Fitting a minibinder to a four-helix bundle

A protein surface that mixes greasy side chains with charged ones poses an awkward problem. Covering the hydrocarbon releases water, but covering a charge or hydroxyl costs energy unless something replaces the water it loses. The site here, on a four-helix bundle protein from Amniculibacterium, is such a mixture, and the binder is a two-helix protein of 68 residues.

Target: MERSKRFRNNNFQSIGRFPKIEQYGITNQIRRVTFSISANIAEGISRKTNADKARFINQAYSSSIEVLNFLIISHELTWIETEKYIELRKKIESITNKLNSFYNKLKNNDNLTT

Starting binder: MSESSSSDKITKEAKKILKEISKEKQKFDKKQSKKGSSEEGKKKKRKDLIKLIDFLFDLTEKMLDLIN

A model of the two together, with the target as the first chain:
Amino acid sequence: MERSKRFRNNNFQSIGRFPKIEQYGITNQIRRVTFSISANIAEGISRKTNADKARFINQAYSSSIEVLNFLIISHELTWIETEKYIELRKKIESITNKLNSFYNKLKNNDNLTT
Amino acid sequence: MSESSSSDKITKEAKKILKEISKEKQKFDKKQSKKGSSEEGKKKKRKDLIKLIDFLFDLTEKMLDLIN
């Protein structure tokens, strides 16, 4: 309960400052987070155990959710036109679905050496 | 397939895609350092960021297709 309230309050503060000071910070942050999706997928692919793979895939999933939130907020701020937003949302939802599917395969088939 | 040779090929291809992603991010960073801080420059930076995200999504999905 209280964690939810605190989280919403922080979210409102971030949105309120988003168009002013954090325009420069959010651009750098989202560029970094978007890149980290692919970096974590590549790292997971290179790992040997399913447990290691799953940890990196979960990190990629978390980053993809953060980028989705950025797209939602950007659309509300009219930074992205609705048609483009729908297009990008479909792409990131496809990415998150594939990440979740792969994570579940790794978790269900946890082979420590393969 | 989980053969060792097949896994090495997937890893190599994923790293190749990641290098392409990194190259586009570096191109974006160079363009941003040339743009001013005016209102027009800020709008251009946002437009270029959205284009970069779109491109990175496509390459990320290509990478995911290696394992799905």
């Amino acid at each position: 309960m209280e964690r939810s309230k605190r989280f919403r309050n922080n979210n409102f503060q971030s949105i309120g400052r988003f168009p002013k000071i954090e325009q420069y910070g959010i651009t750098n942050q989202i560029r970094r987070v978007t890149f980290s999706i692919s970096a974590n997928i590549a790292e997971g692919i290179s790992r040997k155990t399913n447990a290691d793979k799953a940890r990196f895939i979960n990190q990629a999933y978390s980053s993809s959710i953060e980028v989705l939130n950025f797209l939602i907020i950007s659309h509300e701020l009219t930074w992205i036109e609705t048609e483009k937003y729908i297009e990008l949302r479909k792409k990131i939802e496809s990415i998150t679905n594939k990440l979740n599917s792969f994570y579940n395969k790794l978790k269900n088939n946890d082979n420590l050496t393969t | 397939m989980s053969e060792s040779s097949s896994s090495d090929k997937i890893t190599k291809e994923a790293k190749k895609i990641l290098k392409e992603i990194s190259k586009e991010k570096q191109k974006f960073d160079k363009k941003q350092s040339k743009k001013g801080s005016s209102e027009e420059g800020k709008k251009k930076k946002r437009k270029d960021l959205i284009k970069l995200i779109d491109f990175l999504f496509d390459l990320t999905e290509k990478m995911l297709d290696l394992i799905n």

All structures and binding changes here are computed, not measured. Each design is made from, and compared with, the template: the best sequence so far, initially the starting binder.

Is it true that S22K+I53V would leave binding unaffected? Prediction: yes, essentially unaffected. In the binder's first helix, Lys22 reaches the target's Phe35, which serine only grazes. In the second, the shorter Val53 loses the target's Phe70, but the binder's Ile50 picks it up, perhaps compensating. The template stays.

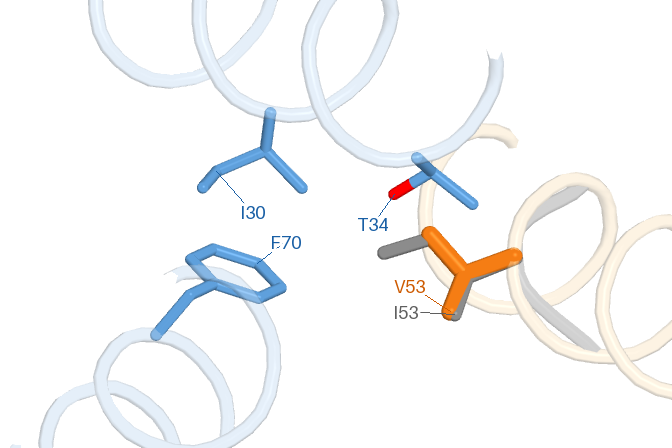
I53V near target Ile30, Thr34 and Phe70, with the old side chain gray, the new one orange and target residues blue. The close-ups each come from a single predicted structure, whose polar contacts are dashed; a bond that most other predictions lack is treated as absent in the text.

Is L18F+I67V likely to strengthen binding? Prediction: yes, likely. Phe18 keeps leucine's contacts with the target's Phe35, Ser38 and Ala39 and extends to Ala42; those small side chains plausibly leave room for a ring. Near the binder's tail, Val67 still meets the target's Ile45 and Phe102 and adds a backbone hydrogen bond to Lys105. Either edit could be responsible, and both enter the template.

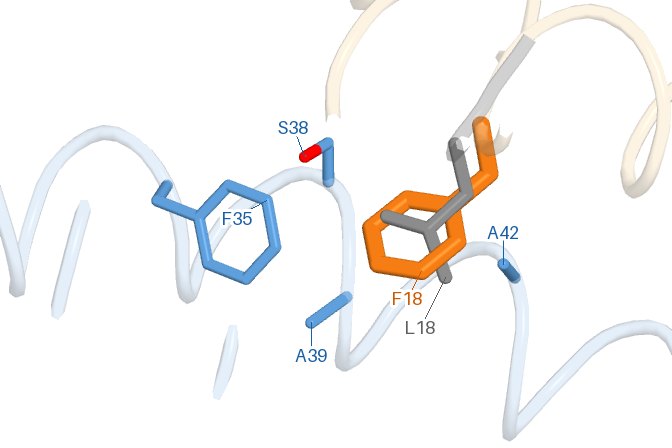
L18F beside target Phe35, Ser38, Ala39 and Ala42.

Is R46M+L56M likely to harm binding? Prediction: no, likely neutral. Both second-helix methionines keep the old partners and reach further, Met46 from the target's Trp79 to Gln23, and Met56 from its Thr34 to Phe35. The extra reach brings no evident benefit, and neither edit is kept.

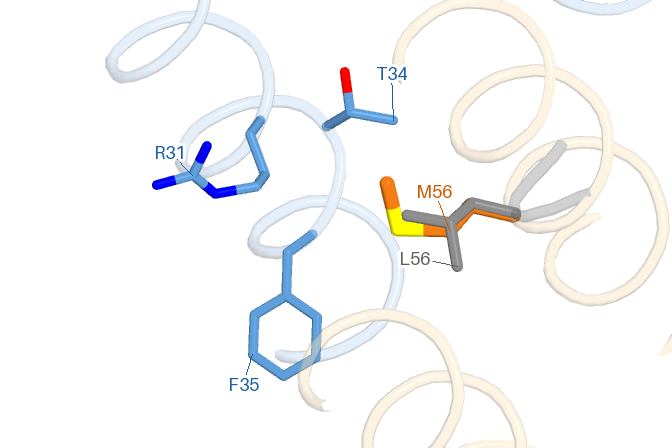
L56M with target Arg31, Thr34 and Phe35.

Does F57L+L64F leave binding better or worse? Prediction: much worse. Both positions face the target's hydrophobic patch around Ile95. Leu57 cannot reach the target's Val67, Leu71 or Leu88 as the ring does, while Phe64 trades Ile95 for Phe102. The binder's first helix also loses contact with the target's Ile45 and Ser46. Exchanging the residues preserves composition but apparently spoils the fit, and the template stands.

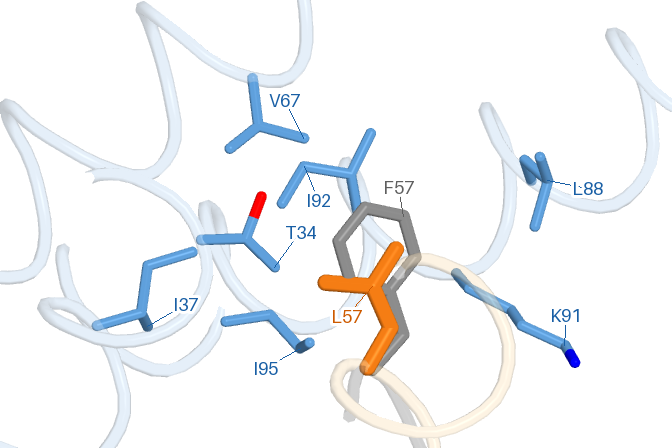
F57L among target Val67, Leu88, Lys91, Ile92 and Ile95.

Does K25L+E61L rate as positive, negative or null for affinity? Prediction: null, most likely. Leu25 removes a positive charge near the target's Arg31 and rests against that residue and Phe35. Leu61 lies along the target's Lys91, Ser94, Ile95 and Lys98, but gives up glutamate's hydrogen bond to Ser94 and salt bridge to Lys98. Gains and losses may cancel. The pair is set aside.

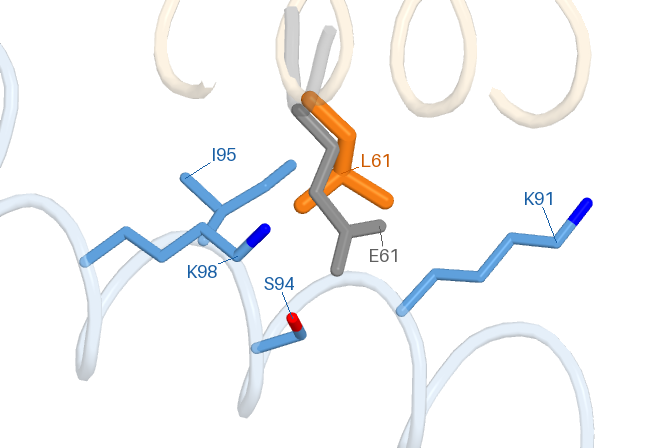
E61L facing target Lys91, Ser94, Ile95 and Lys98.

Which way does affinity move with L56G+L64N? Prediction: sharply downward. Gly56 abandons the target's Thr34, and glycine generally destabilizes helices. Asn64 hydrogen-bonds to the backbone of the target's Ile95 and still touches Lys98, but loses leucine's hydrophobic contacts with Ile41, Ile95 and Leu99. That is probably a poor trade, and the template is retained.

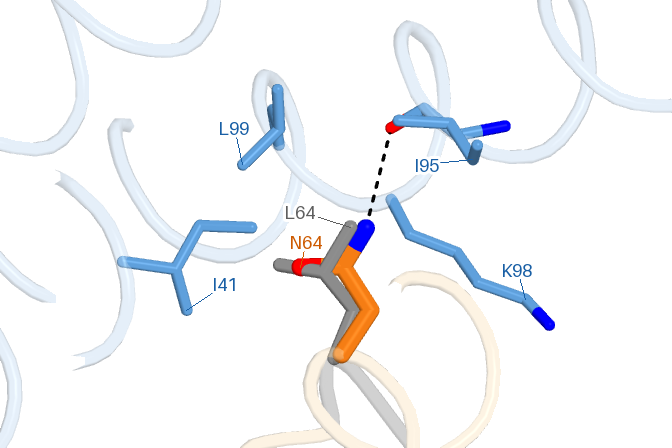
L64N amid target Ile41, Ile95, Lys98 and Leu99.

Is it true that L52E+L64E would leave binding unaffected? Prediction: no, binding would drop. Despite its opposite charge, Glu52 fails to hold the target's Arg31, which leucine touches. Glu64 stays against the target's Ile41, Ile95 and Lys98 and hydrogen-bonds to the Leu99 backbone, but a carboxylate in such greasy surroundings is probably costly. Both leucines remain.

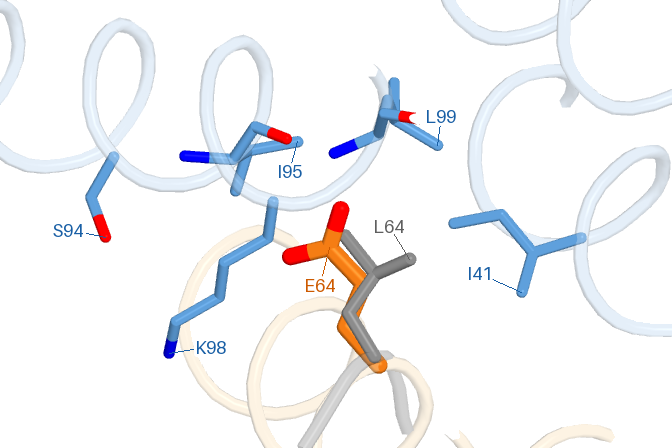
L64E among target Ile41, Ile95, Lys98 and Leu99.

Is D54F+F57T likely to strengthen binding? Prediction: no, probably neutral. Thr57 retains only the target's Ile95 from the ring's broad footprint. One turn away, Phe54 gives up aspartate's salt bridges to the target's Lys84 and Lys91, ends a repulsion with Glu87, and spreads across these residues and Leu88. The new ring may compensate for the lost one. The template is unchanged.

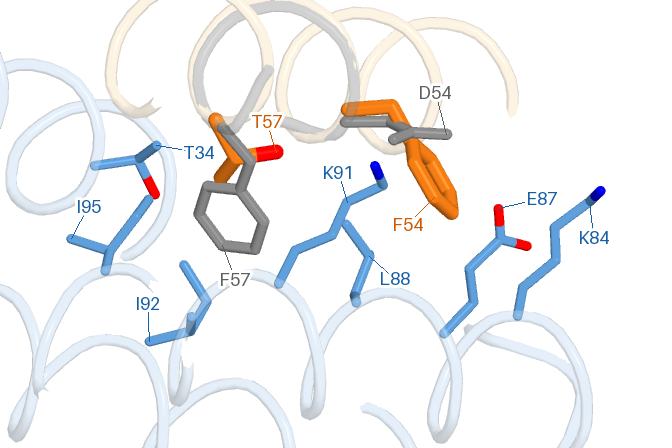
D54F+F57T with target Lys84, Glu87, Leu88, Lys91 and Ile95.

Is K25L+T60D likely to harm binding? Prediction: no, likely beneficial. Leu25 again replaces a like charge beside the target's Arg31 with nonpolar contact. Where Thr60 meets only the target's Ile95, Asp60 also touches Ile41 and hydrogen-bonds to Ser38, which may help pay for tucking a charge into the interface. K25L was neutral alongside E61L, but neither edit is tested alone, so the credit stays with the pair. This becomes the template.

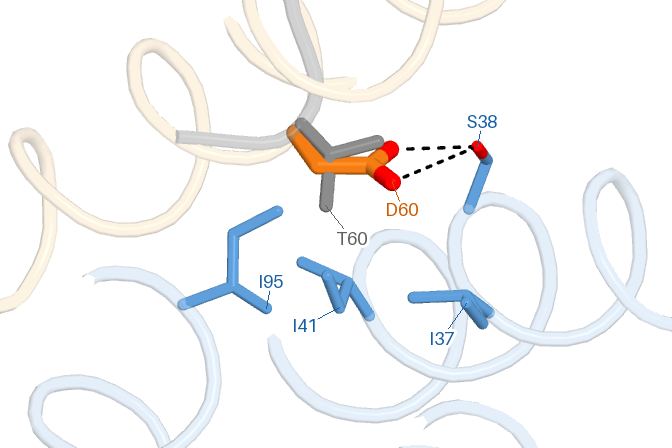
T60D beside target Ile37, Ser38, Ile41 and Ile95.

Does E3G+D54S leave binding better or worse? Prediction: neither; it looks about equal. Position 3 has no lasting target contact either way. Ser54 replaces the salt bridges to the target's Lys84 and Lys91 with a hydrogen bond to Lys91, and also escapes repulsion from Glu87, which may even things out. Neither edit is adopted.

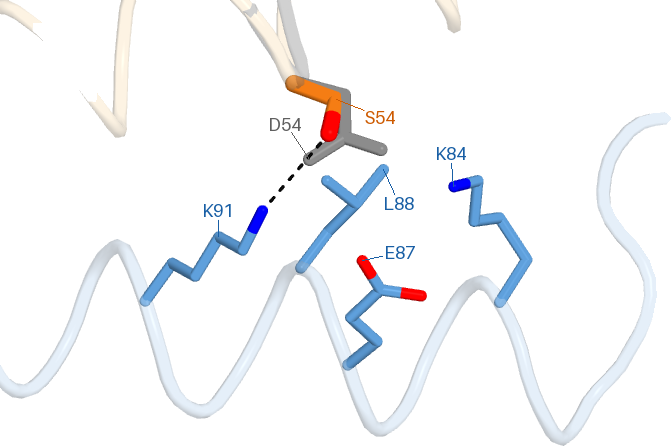
D54S near target Lys84, Glu87, Leu88 and Lys91.

Is T11V+I53V positive, negative or null for affinity? Prediction: null, most likely. Val11, similar in shape to threonine but nonpolar, keeps the target's Ser46 and adds Ile45. Val53 holds the target's Thr34 but releases Val67 and Phe70, while the binder's Phe57 regains the target's Leu88. These look like offsetting adjustments, and the template stays.

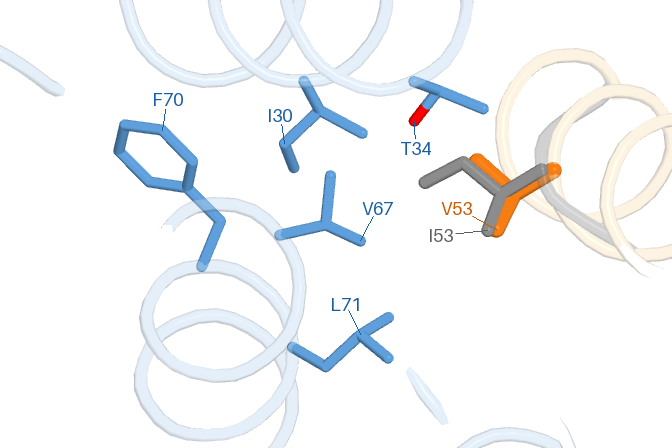
I53V with target Thr34, Val67 and Phe70.

Which direction does affinity take with S6P+K45R? Prediction: it stays put. Proline can disrupt a helix, but position 6 is near the binder's start and makes no sustained target contact before or after. Arg45, like lysine, merely brushes the target's Thr27. Neither edit carries forward.

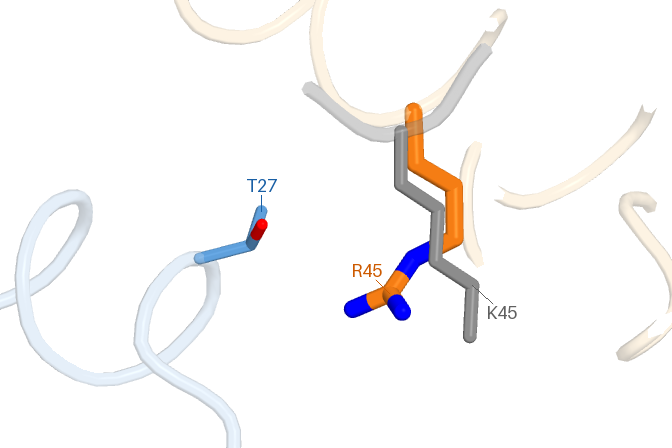
K45R near target Thr27.

Is it true that K45R+R46M would leave binding unaffected? Prediction: yes, essentially. Arg45 now leans on the target's Tyr24, and Met46 adds its Gln23 and Phe70 to the existing Trp79 contact. The binder's Ile53 meanwhile loses the target's Val67. Extra contact at this end again seems to buy little, so the template holds.

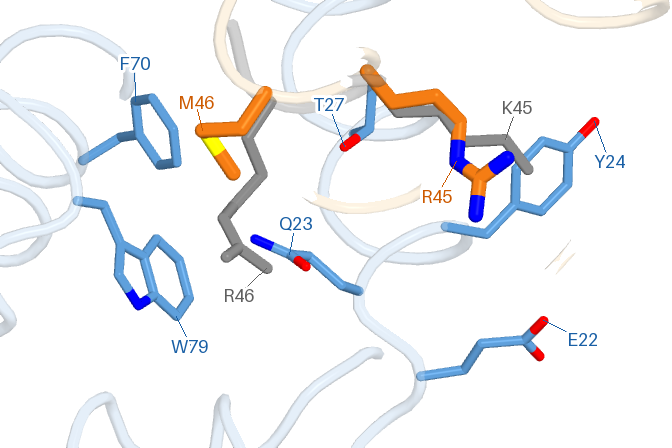
K45R+R46M near target Gln23, Tyr24, Thr27, Phe70 and Trp79.

Is D58W+D65Y likely to strengthen binding? Prediction: no, it probably weakens it greatly. In the template, Asp58 and Asp65 form salt bridges with the target's Lys91 and Lys98, respectively. With aromatics in their place, the binder cannot be positioned reliably, so there are no new contacts to interpret. Lost charge pairing and added bulk are both plausible causes. The aspartates stay.

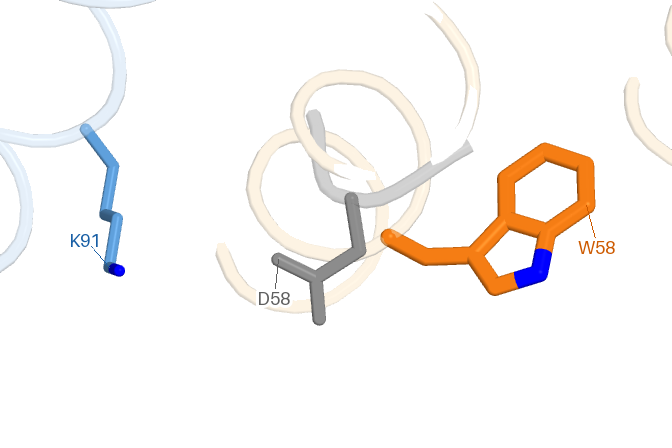
D58W with target Lys91.

Is K45R+I53V likely to harm binding? Prediction: no, likely neutral. Arg45 finds no consistent partner where lysine grazes the target's Thr27. Val53 again keeps the target's Thr34 and loses Val67 and Phe70, with the binder's Phe57 taking up Leu88, perhaps in compensation. The template is kept.

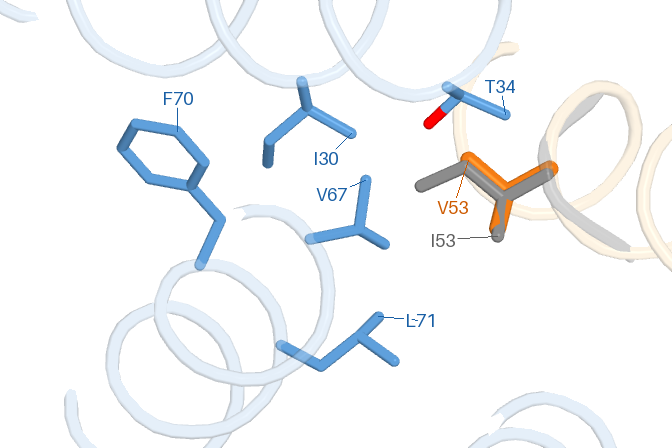
I53V facing target Thr34, Val67 and Phe70.

Does S7Q+I53V leave binding better or worse? Prediction: neither; about equal. Unlike serine, the longer Gln7 reaches the target, hydrogen-bonding to its Ile45 backbone. Val53 once more retreats from the target's Val67 and Phe70 while keeping Thr34. The added bond yields no net gain, and the edits are left out.

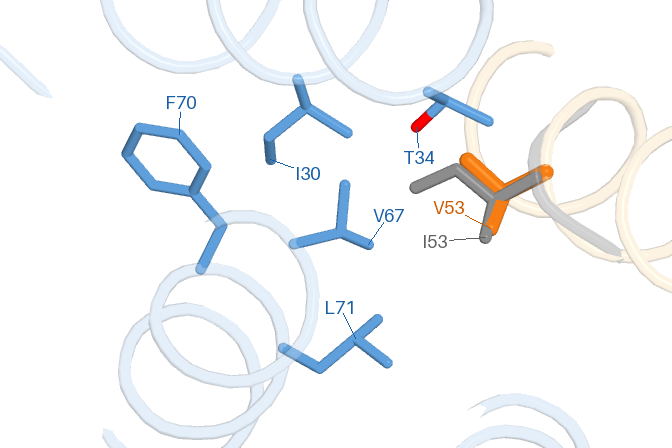
I53V alongside target Thr34, Val67 and Phe70.

The best design overall carries L18F+K25L+T60D+I67V. It is predicted to bind better than the starting binder, with a confidently modelled interface.

Final binder: MSESSSSDKITKEAKKIFKEISKELQKFDKKQSKKGSSEEGKKKKRKDLIKLIDFLFDLDEKMLDLVN

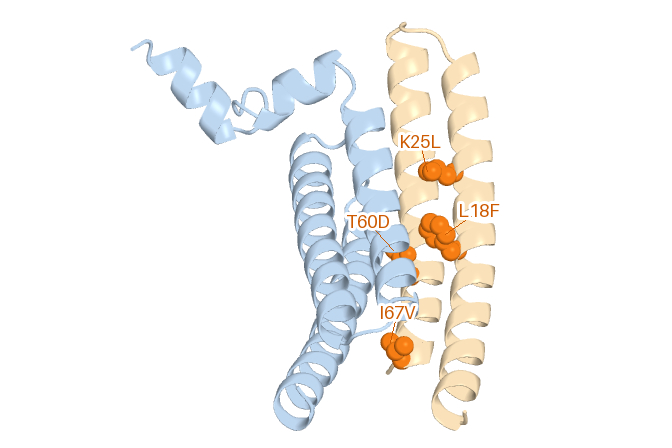
The final complex, with the target pale blue, the binder pale orange and side chains that differ from the start as orange spheres.

For this target, the predictions favor a hydrophobic core edged with charge pairs. They favor leucine at binder position 64, against the target's Ile41, Ile95 and Leu99: designs with phenylalanine, asparagine or glutamate there all fare worse, though each carries a second edit. Phe57 covers the adjoining patch, but a smaller residue is tolerated in the design with a ring at 54. The favorable pairs supply an aromatic at 18 over the target's Phe35 and Ala42 together with valine at 67, and a nonpolar residue at 25 beside its Arg31 together with aspartate at 60, bonded to its Ser38.

The predictions also favor keeping acidic residues at binder positions 58 and 65, opposite the target's Lys91 and Lys98, and avoiding bulky aromatics at both together. Glycine at 56 and glutamate at 52 are suspect, although both appear only alongside the loss of Leu64. Binder positions 45, 46, 53 and 54 and the start of the first helix look forgiving of the edits tried.